# Minibinder interface with a DUF1636 domain-containing protein

A strand methionine that offers a binder both its side chain and a backbone hydrogen bond marks this site on the target, a DUF1636 domain-containing protein from Alphaproteobacteria. All structures and outcomes here are computed predictions, untested by experiment.

Target sequence: MTDDLAPRPRLAVCVTCKAGQEPAEGELRPGRRLFDALAERCSDADAPVELMAVECLSLCERGCSAAVSLAGKWSYLLGGLDAGKADDLLTYARAYAASKTGLVLPSKRPASLAAMVMGRIPPG

Starting binder, 64 residues: PIYYYTRYLREEIRERVGPNAYLLAFNLEERIGDRYIFIVLVRIRRPNGEIEIKRYRFEVPIAA

At the start, binder Phe26 on strand 1 makes a backbone-to-backbone hydrogen bond with target Met118 and rests against target Leu77, Gly119, Arg120 and Ile121. The binder's helix 1 and strand 2 also reach the site. Each design makes replacements in the running best binder.

## Strand 1 and the neighbouring helix

Design 1, R10K/F26W, is a poorer predicted binder than the start. Binder Arg10 on helix 1 only grazes target Cys56, Leu57 and Ser58, whereas Phe26 is central. The variant cannot be placed reliably, perhaps because tryptophan is too bulky for the phenylalanine's space.

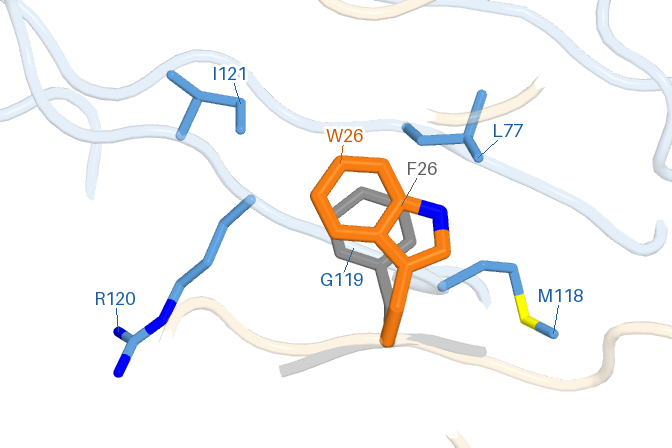
F26W, with the old side chain in gray, the new one in orange, and target Leu77 and Met118 to Ile121 in blue. In every panel, a dashed line is a polar contact in that particular model; only those that persist from model to model count as bonds in the text.

In design 2, T6W/F26Q, the modelled interaction gets weaker. Binder Thr6 on helix 1 and Phe26 both lie against target Leu77 beforehand, and no dependable binding mode emerges afterwards. Crowding by tryptophan or the loss of the nonpolar ring could each be responsible.

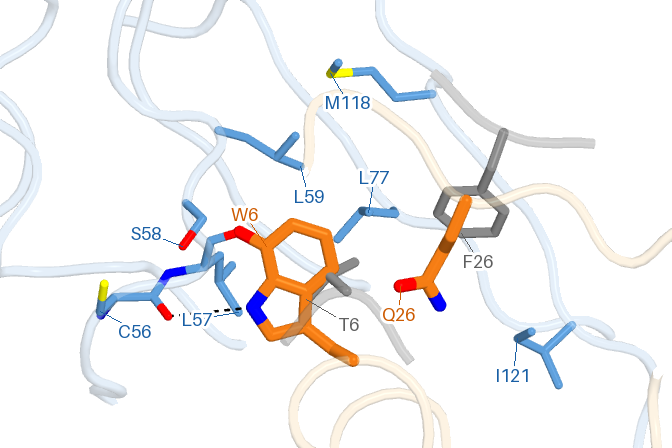
T6W/F26Q among target Cys56 to Leu59, Leu77, Met118 and Ile121.

Design 3, L24E/A25M, is a far better predicted binder and becomes the running best. On strand 1, binder Leu24 only brushes target Met118, while Glu24 lies against target Arg62 and forms a salt bridge. Binder Met25 touches target Met118, as alanine does. Elsewhere, binder Leu23 gains contact with target Leu59, and binder Arg43 loses its salt bridge to target Glu61 and sits near Arg62. The new charge pair is the likeliest benefit, though neither replacement is tested alone.

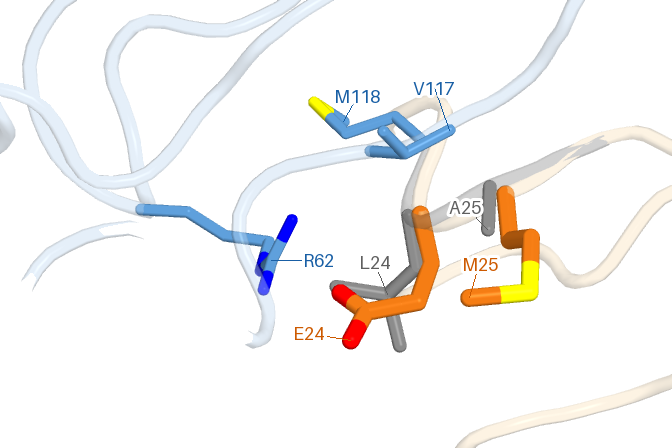
L24E/A25M beside target Arg62, Val117 and Met118.

Design 4, L23Y/F26L, is predicted to destabilize the complex greatly. It alters binder Leu23, on target Leu59, together with the central Phe26, and the resulting pose is uncertain. Leucine keeps position 26 nonpolar but may not fill the flat ring's space, and tyrosine may fit poorly at 23.

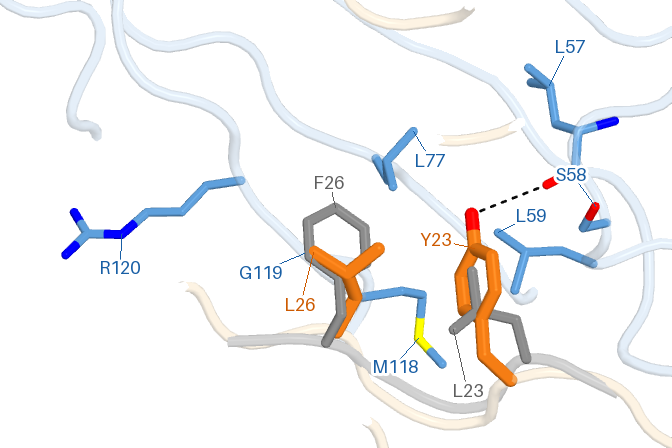
L23Y/F26L with target Leu57 to Leu59, Leu77 and Met118 to Arg120.

With E24I/M25A, design 5 is a much poorer predicted binder. Binder Ile24 cannot pair with target Arg62 and only skims target Met118, which the restored Ala25 still touches. Binder Leu23 also loses target Leu59. This is consistent with a need for negative charge at position 24.

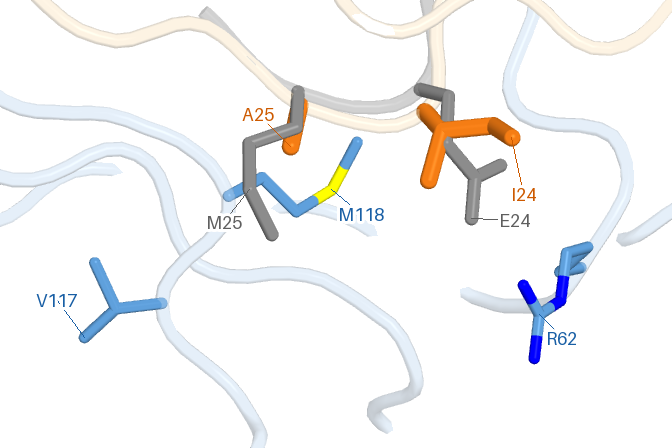
E24I/M25A near target Arg62, Val117 and Met118.

## The target loop from Glu55 to Arg62

Design 6, R10L/E15K, is predicted to be beneficial, and both replacements are carried forward. Binder Arg10, by now lying along target Leu57 and Ser58, gives way to a leucine that meets target Leu59. Helix position 15 has no lasting contact in either form, so the gain plausibly comes from nonpolar packing against the loop.

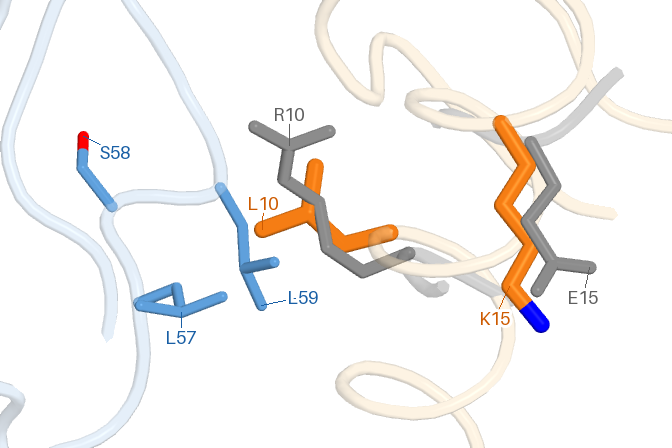
R10L/E15K, shown with target Leu57, Ser58 and Leu59.

The modelled interaction weakens in design 7, R14K/Y22R. Helix position 14 stays off the target, while on strand 1 Arg22 keeps the tyrosine's contact with target Glu61 and adds a salt bridge. Binder Tyr3 and Arg7 gain hydrogen bonds to the backbones of target Ala12 and Glu55, respectively. However, Tyr3 leaves target Cys56 and binder Arg45 loses its own bridge to Glu61, so the new charge pair may merely displace an existing one.

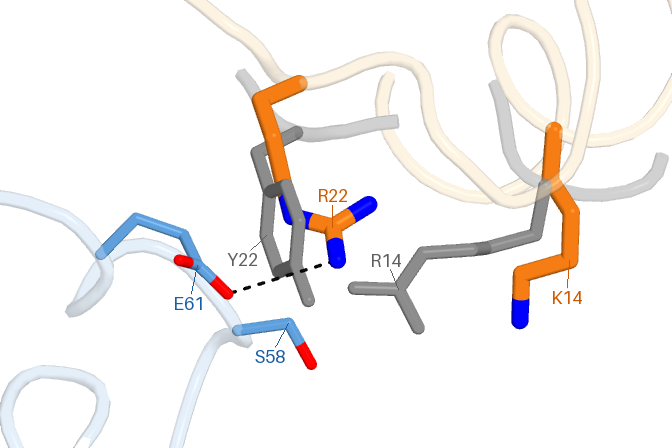
R14K/Y22R with target Ser58 and Glu61.

Design 8, E24Q/F38Y, is predicted to be strongly deleterious. Binder Gln24 resembles glutamate without its charge, and the bridge to target Arg62 dwindles to a faint touch. On strand 2, Phe38 lies against target Ile121, whereas Tyr38 hydrogen-bonds to the backbone of target Arg120. Nearby contacts shift too, with binder Phe26 losing Arg120. The missing charge, the added hydroxyl or both may be at fault.

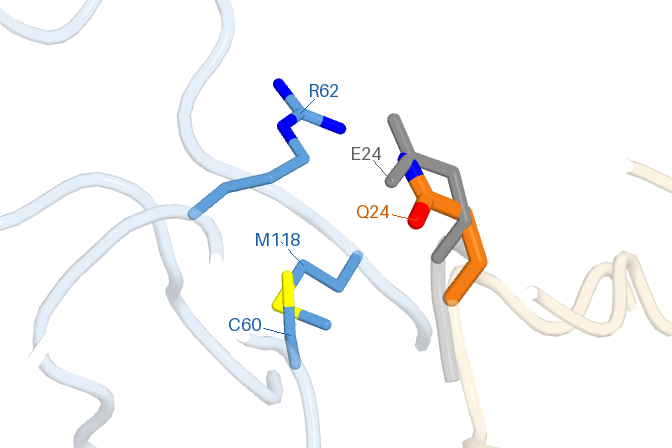
E24Q with target Cys60, Arg62 and Met118.

## Strand 1, from target Leu59 to Pro122

Design 9, L23F/L28H, gives a far weaker modelled interaction. The two binder leucines sit on target Leu59 and Pro122, respectively, and their replacement leaves no trustworthy pose. A rigid ring at 23 or a more polar side chain at 28 may disturb these nonpolar contacts.

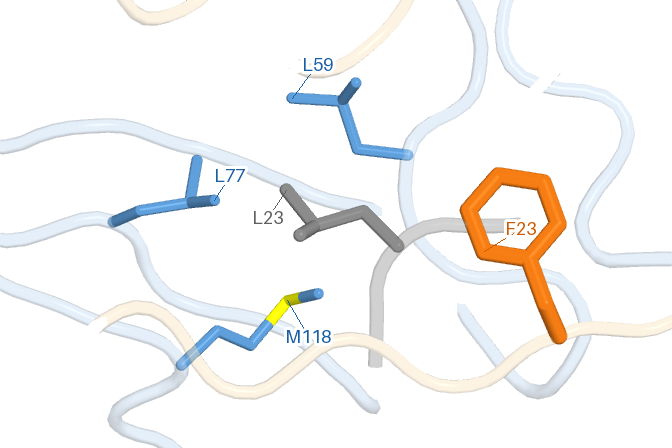
L23F laid onto the earlier design's pose, with target Leu59, Leu77 and Met118.

Y5A/F26W makes design 10 a much poorer predicted binder. Binder Tyr5 on helix 1 and Phe26 both cover target Ile121 in the running best. The variant's placement is unresolved, so lost packing at 5 and excess bulk at 26 are only possible explanations.

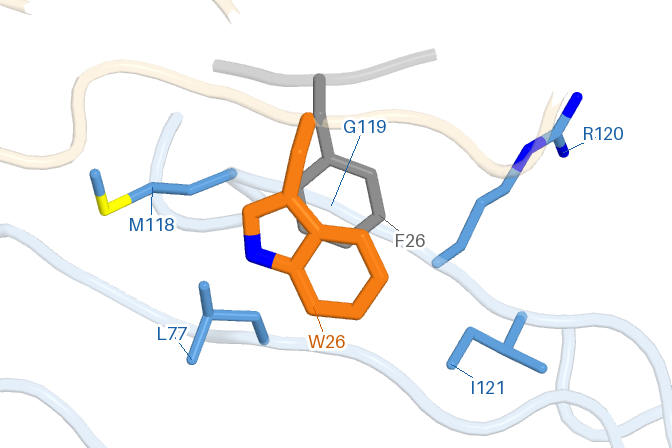
F26W against target Leu77 and Met118 to Ile121.

Design 11, R14T/Y22K, is predicted to destabilize the complex. Binder position 14 still makes no stable contact, and Lys22 touches target Glu61 as tyrosine does, without a salt bridge. The contacts do not explain the decline.

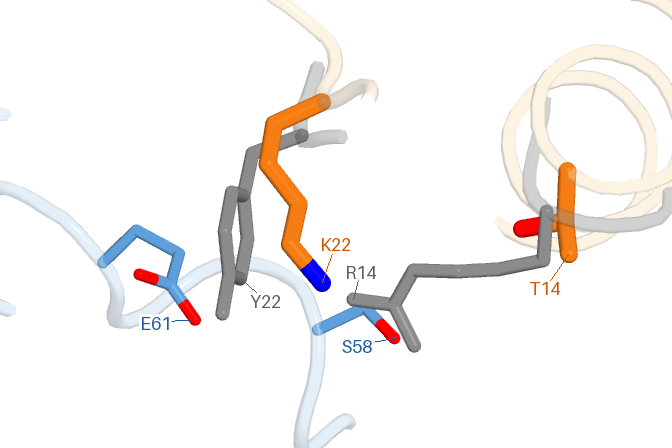
R14T/Y22K, shown with target Ser58 and Glu61.

In design 12, M25L/F26R, the modelled interaction gets much weaker. Both original binder residues contact target Met118, and the variant finds no convincing pose. Arginine at 26 would bring positive charge onto a largely nonpolar patch beside target Arg120, probably a harsher change than leucine at 25.

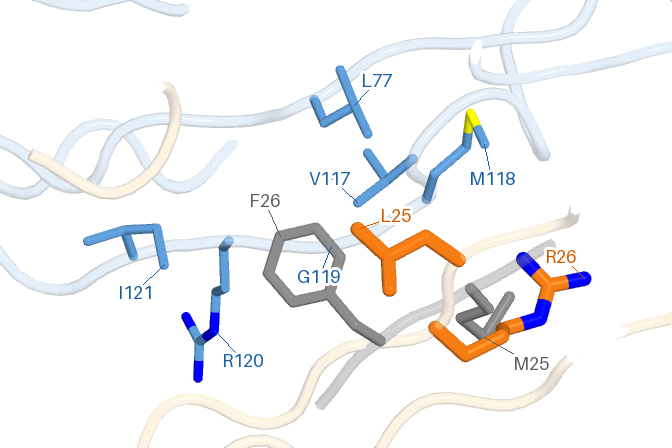
M25L/F26R overlaid on the earlier design's pose, with target Leu77 and Val117 to Ile121.

Design 13, L23I/F26T, is predicted to be highly deleterious. Binder Leu23 on target Leu59 and Phe26 on the target's Met118 strand give way to β-branched residues, leaving the pose in doubt. Such residues generally suit strands, but may not reproduce the packing here.

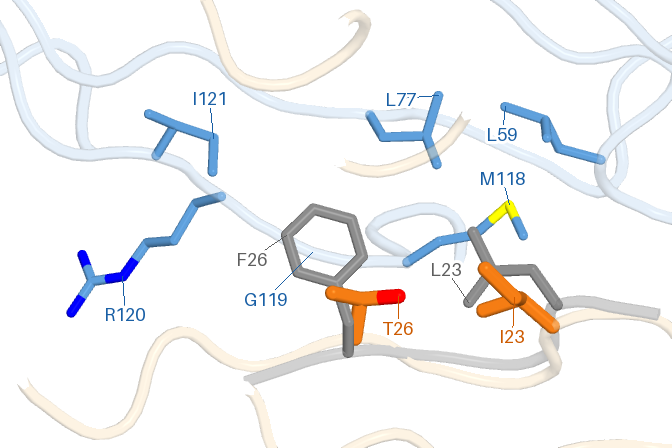
L23I/F26T placed on the earlier design's pose, with target Leu59, Leu77 and Met118 to Ile121.

## Helix 1 and strand 2

Design 14, R7Y/Y36F, is a poorer predicted binder. On the helix, Arg7 grazes target Cys56, while Tyr7 has no persistent contact. On strand 2, Phe36 meets target Pro122 just as tyrosine does. These small differences leave the cause unclear.

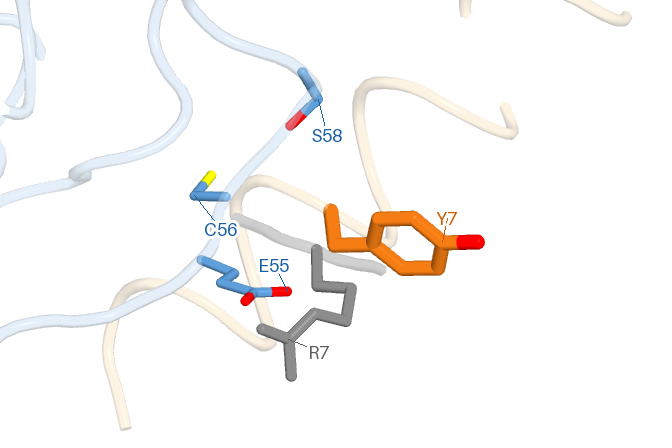
R7Y with target Glu55, Cys56 and Ser58.

Design 15, Y3L/T6V, is predicted to stabilize the complex and becomes the running best. Binder Tyr3 lies against target Ala12, Val54, Cys56 and Ala67, whereas Leu3 meets target Leu57. Binder Val6 keeps threonine's contact with target Leu77 and exchanges target Leu59 for Leu57. Binder Arg7 gains a hydrogen bond to the backbone of target Glu55, and binder Tyr36 eases off target Pro122. Aliphatic packing around Leu57 may matter more than the tyrosine's wider reach.

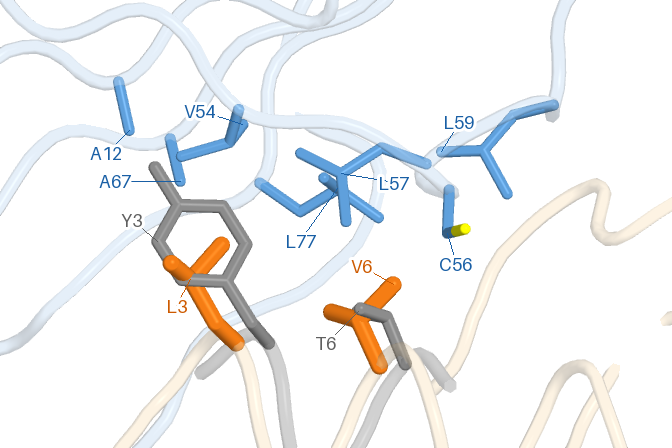
Y3L/T6V among target Ala12, Val54, Cys56, Leu57, Leu59, Ala67 and Leu77.

For design 16, I2V/L23A, the modelled interaction is far weaker. Binder Ile2 covers target Ser75, Tyr76, Leu77 and Ile121; the shorter valine gains target Ala67 but loses Tyr76 and Leu77. Binder Ala23 still touches target Leu59 and adds a backbone hydrogen bond to it, while binder Phe26 loses target Arg120. The smaller side chains probably leave the interface underfilled.

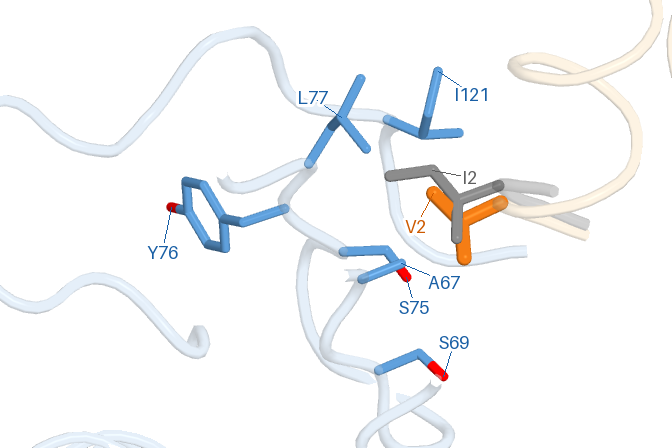
I2V with target Ala67, Ser75, Tyr76, Leu77 and Ile121.

Design 17, I2L/F38H, is predicted to destabilize the complex severely. Binder Ile2 and Phe38 both meet target Ile121, and the variant has no reliable placement. Different branching at 2 or a smaller, polar ring at 38 could upset this hydrophobic cluster.

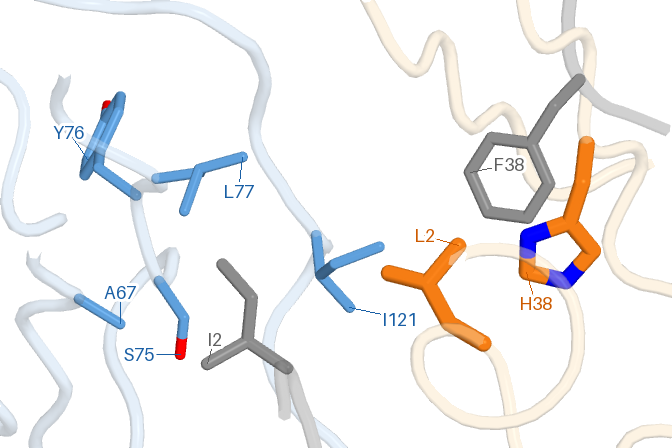
I2L/F38H laid onto the earlier design's pose, with target Ala67, Ser75 to Leu77 and Ile121.

## The edges at target Glu61 and Pro122

Design 18, Y36R/R43K, is predicted to be deleterious. Binder Arg36 lies against target Pro122, which Tyr36 now only brushes. Binder Lys43 trades arginine's packing against target Arg62 for a salt bridge with target Glu61, but stays near Arg62's like charge. The contacts give no clear reason for the loss.

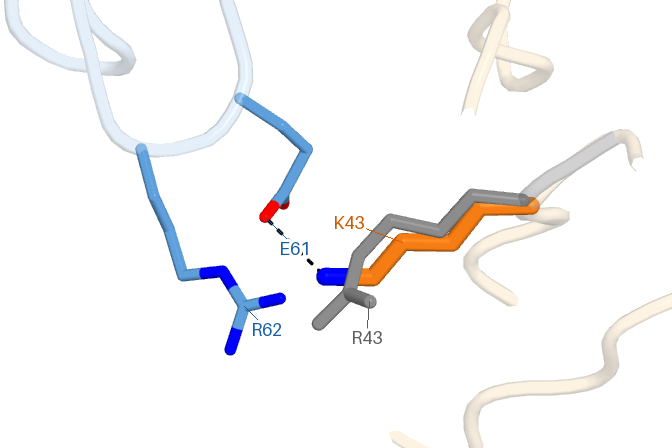
R43K beside target Glu61 and Arg62.

Design 19, L28I/R45K, is predicted to be roughly neutral and is not carried forward. Binder Ile28 retains the contact with target Pro122, and Lys45 on strand 2 retains the salt bridge with target Glu61. Both positions seem to tolerate a close chemical relative.

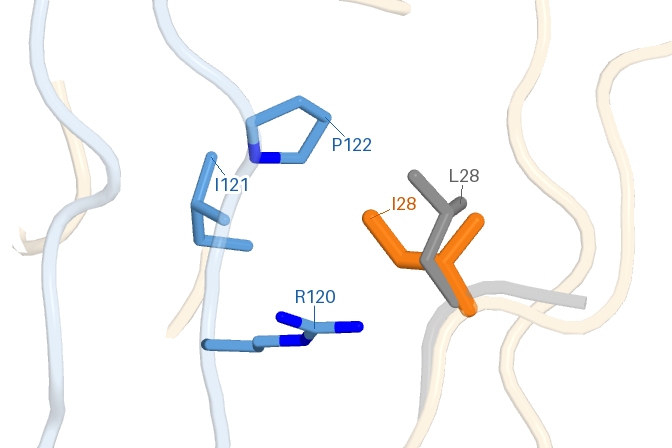
L28I with target Arg120, Ile121 and Pro122.

## The whole interface

The best overall is design 15, carrying Y3L/T6V/R10L/E15K/L24E/A25M. It is a far better predicted binder than the start, and its interface is modelled with confidence.

Final sequence: PILYYVRYLLEEIRKRVGPNAYLEMFNLEERIGDRYIFIVLVRIRRPNGEIEIKRYRFEVPIAA

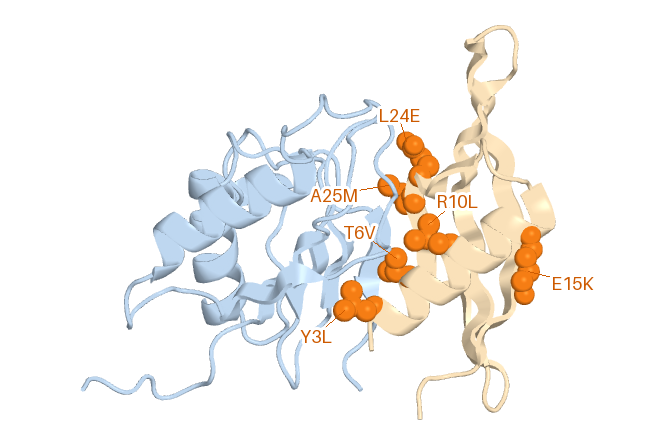
The final complex, with the target in pale blue, the binder in pale orange and the side chains that differ from the start as orange spheres.

Because replacements come in pairs, the preferences of single positions are inferred. The predictions favor a closely fitted hydrophobic centre: binder Phe26 on the target's Met118 strand, with binder Ile2, Tyr5 and Phe38 around target Ile121. They also favor aliphatic side chains over target Leu57 and Leu59, supplied by binder Leu3, Val6, Leu10 and Leu23. At the edges, they favor glutamate at binder position 24 facing target Arg62, and Tyr22 beside target Glu61. Binder position 45 accepts arginine or lysine against Glu61, and position 28 accepts leucine or isoleucine against target Pro122.

The predictions argue against replacing binder Ile2, Leu23, Phe26 or Phe38, even with similar residues, against removing the charge at 24, and against adding positive charge at 22. An extra salt bridge or hydrogen bond does not by itself make a better predicted binder.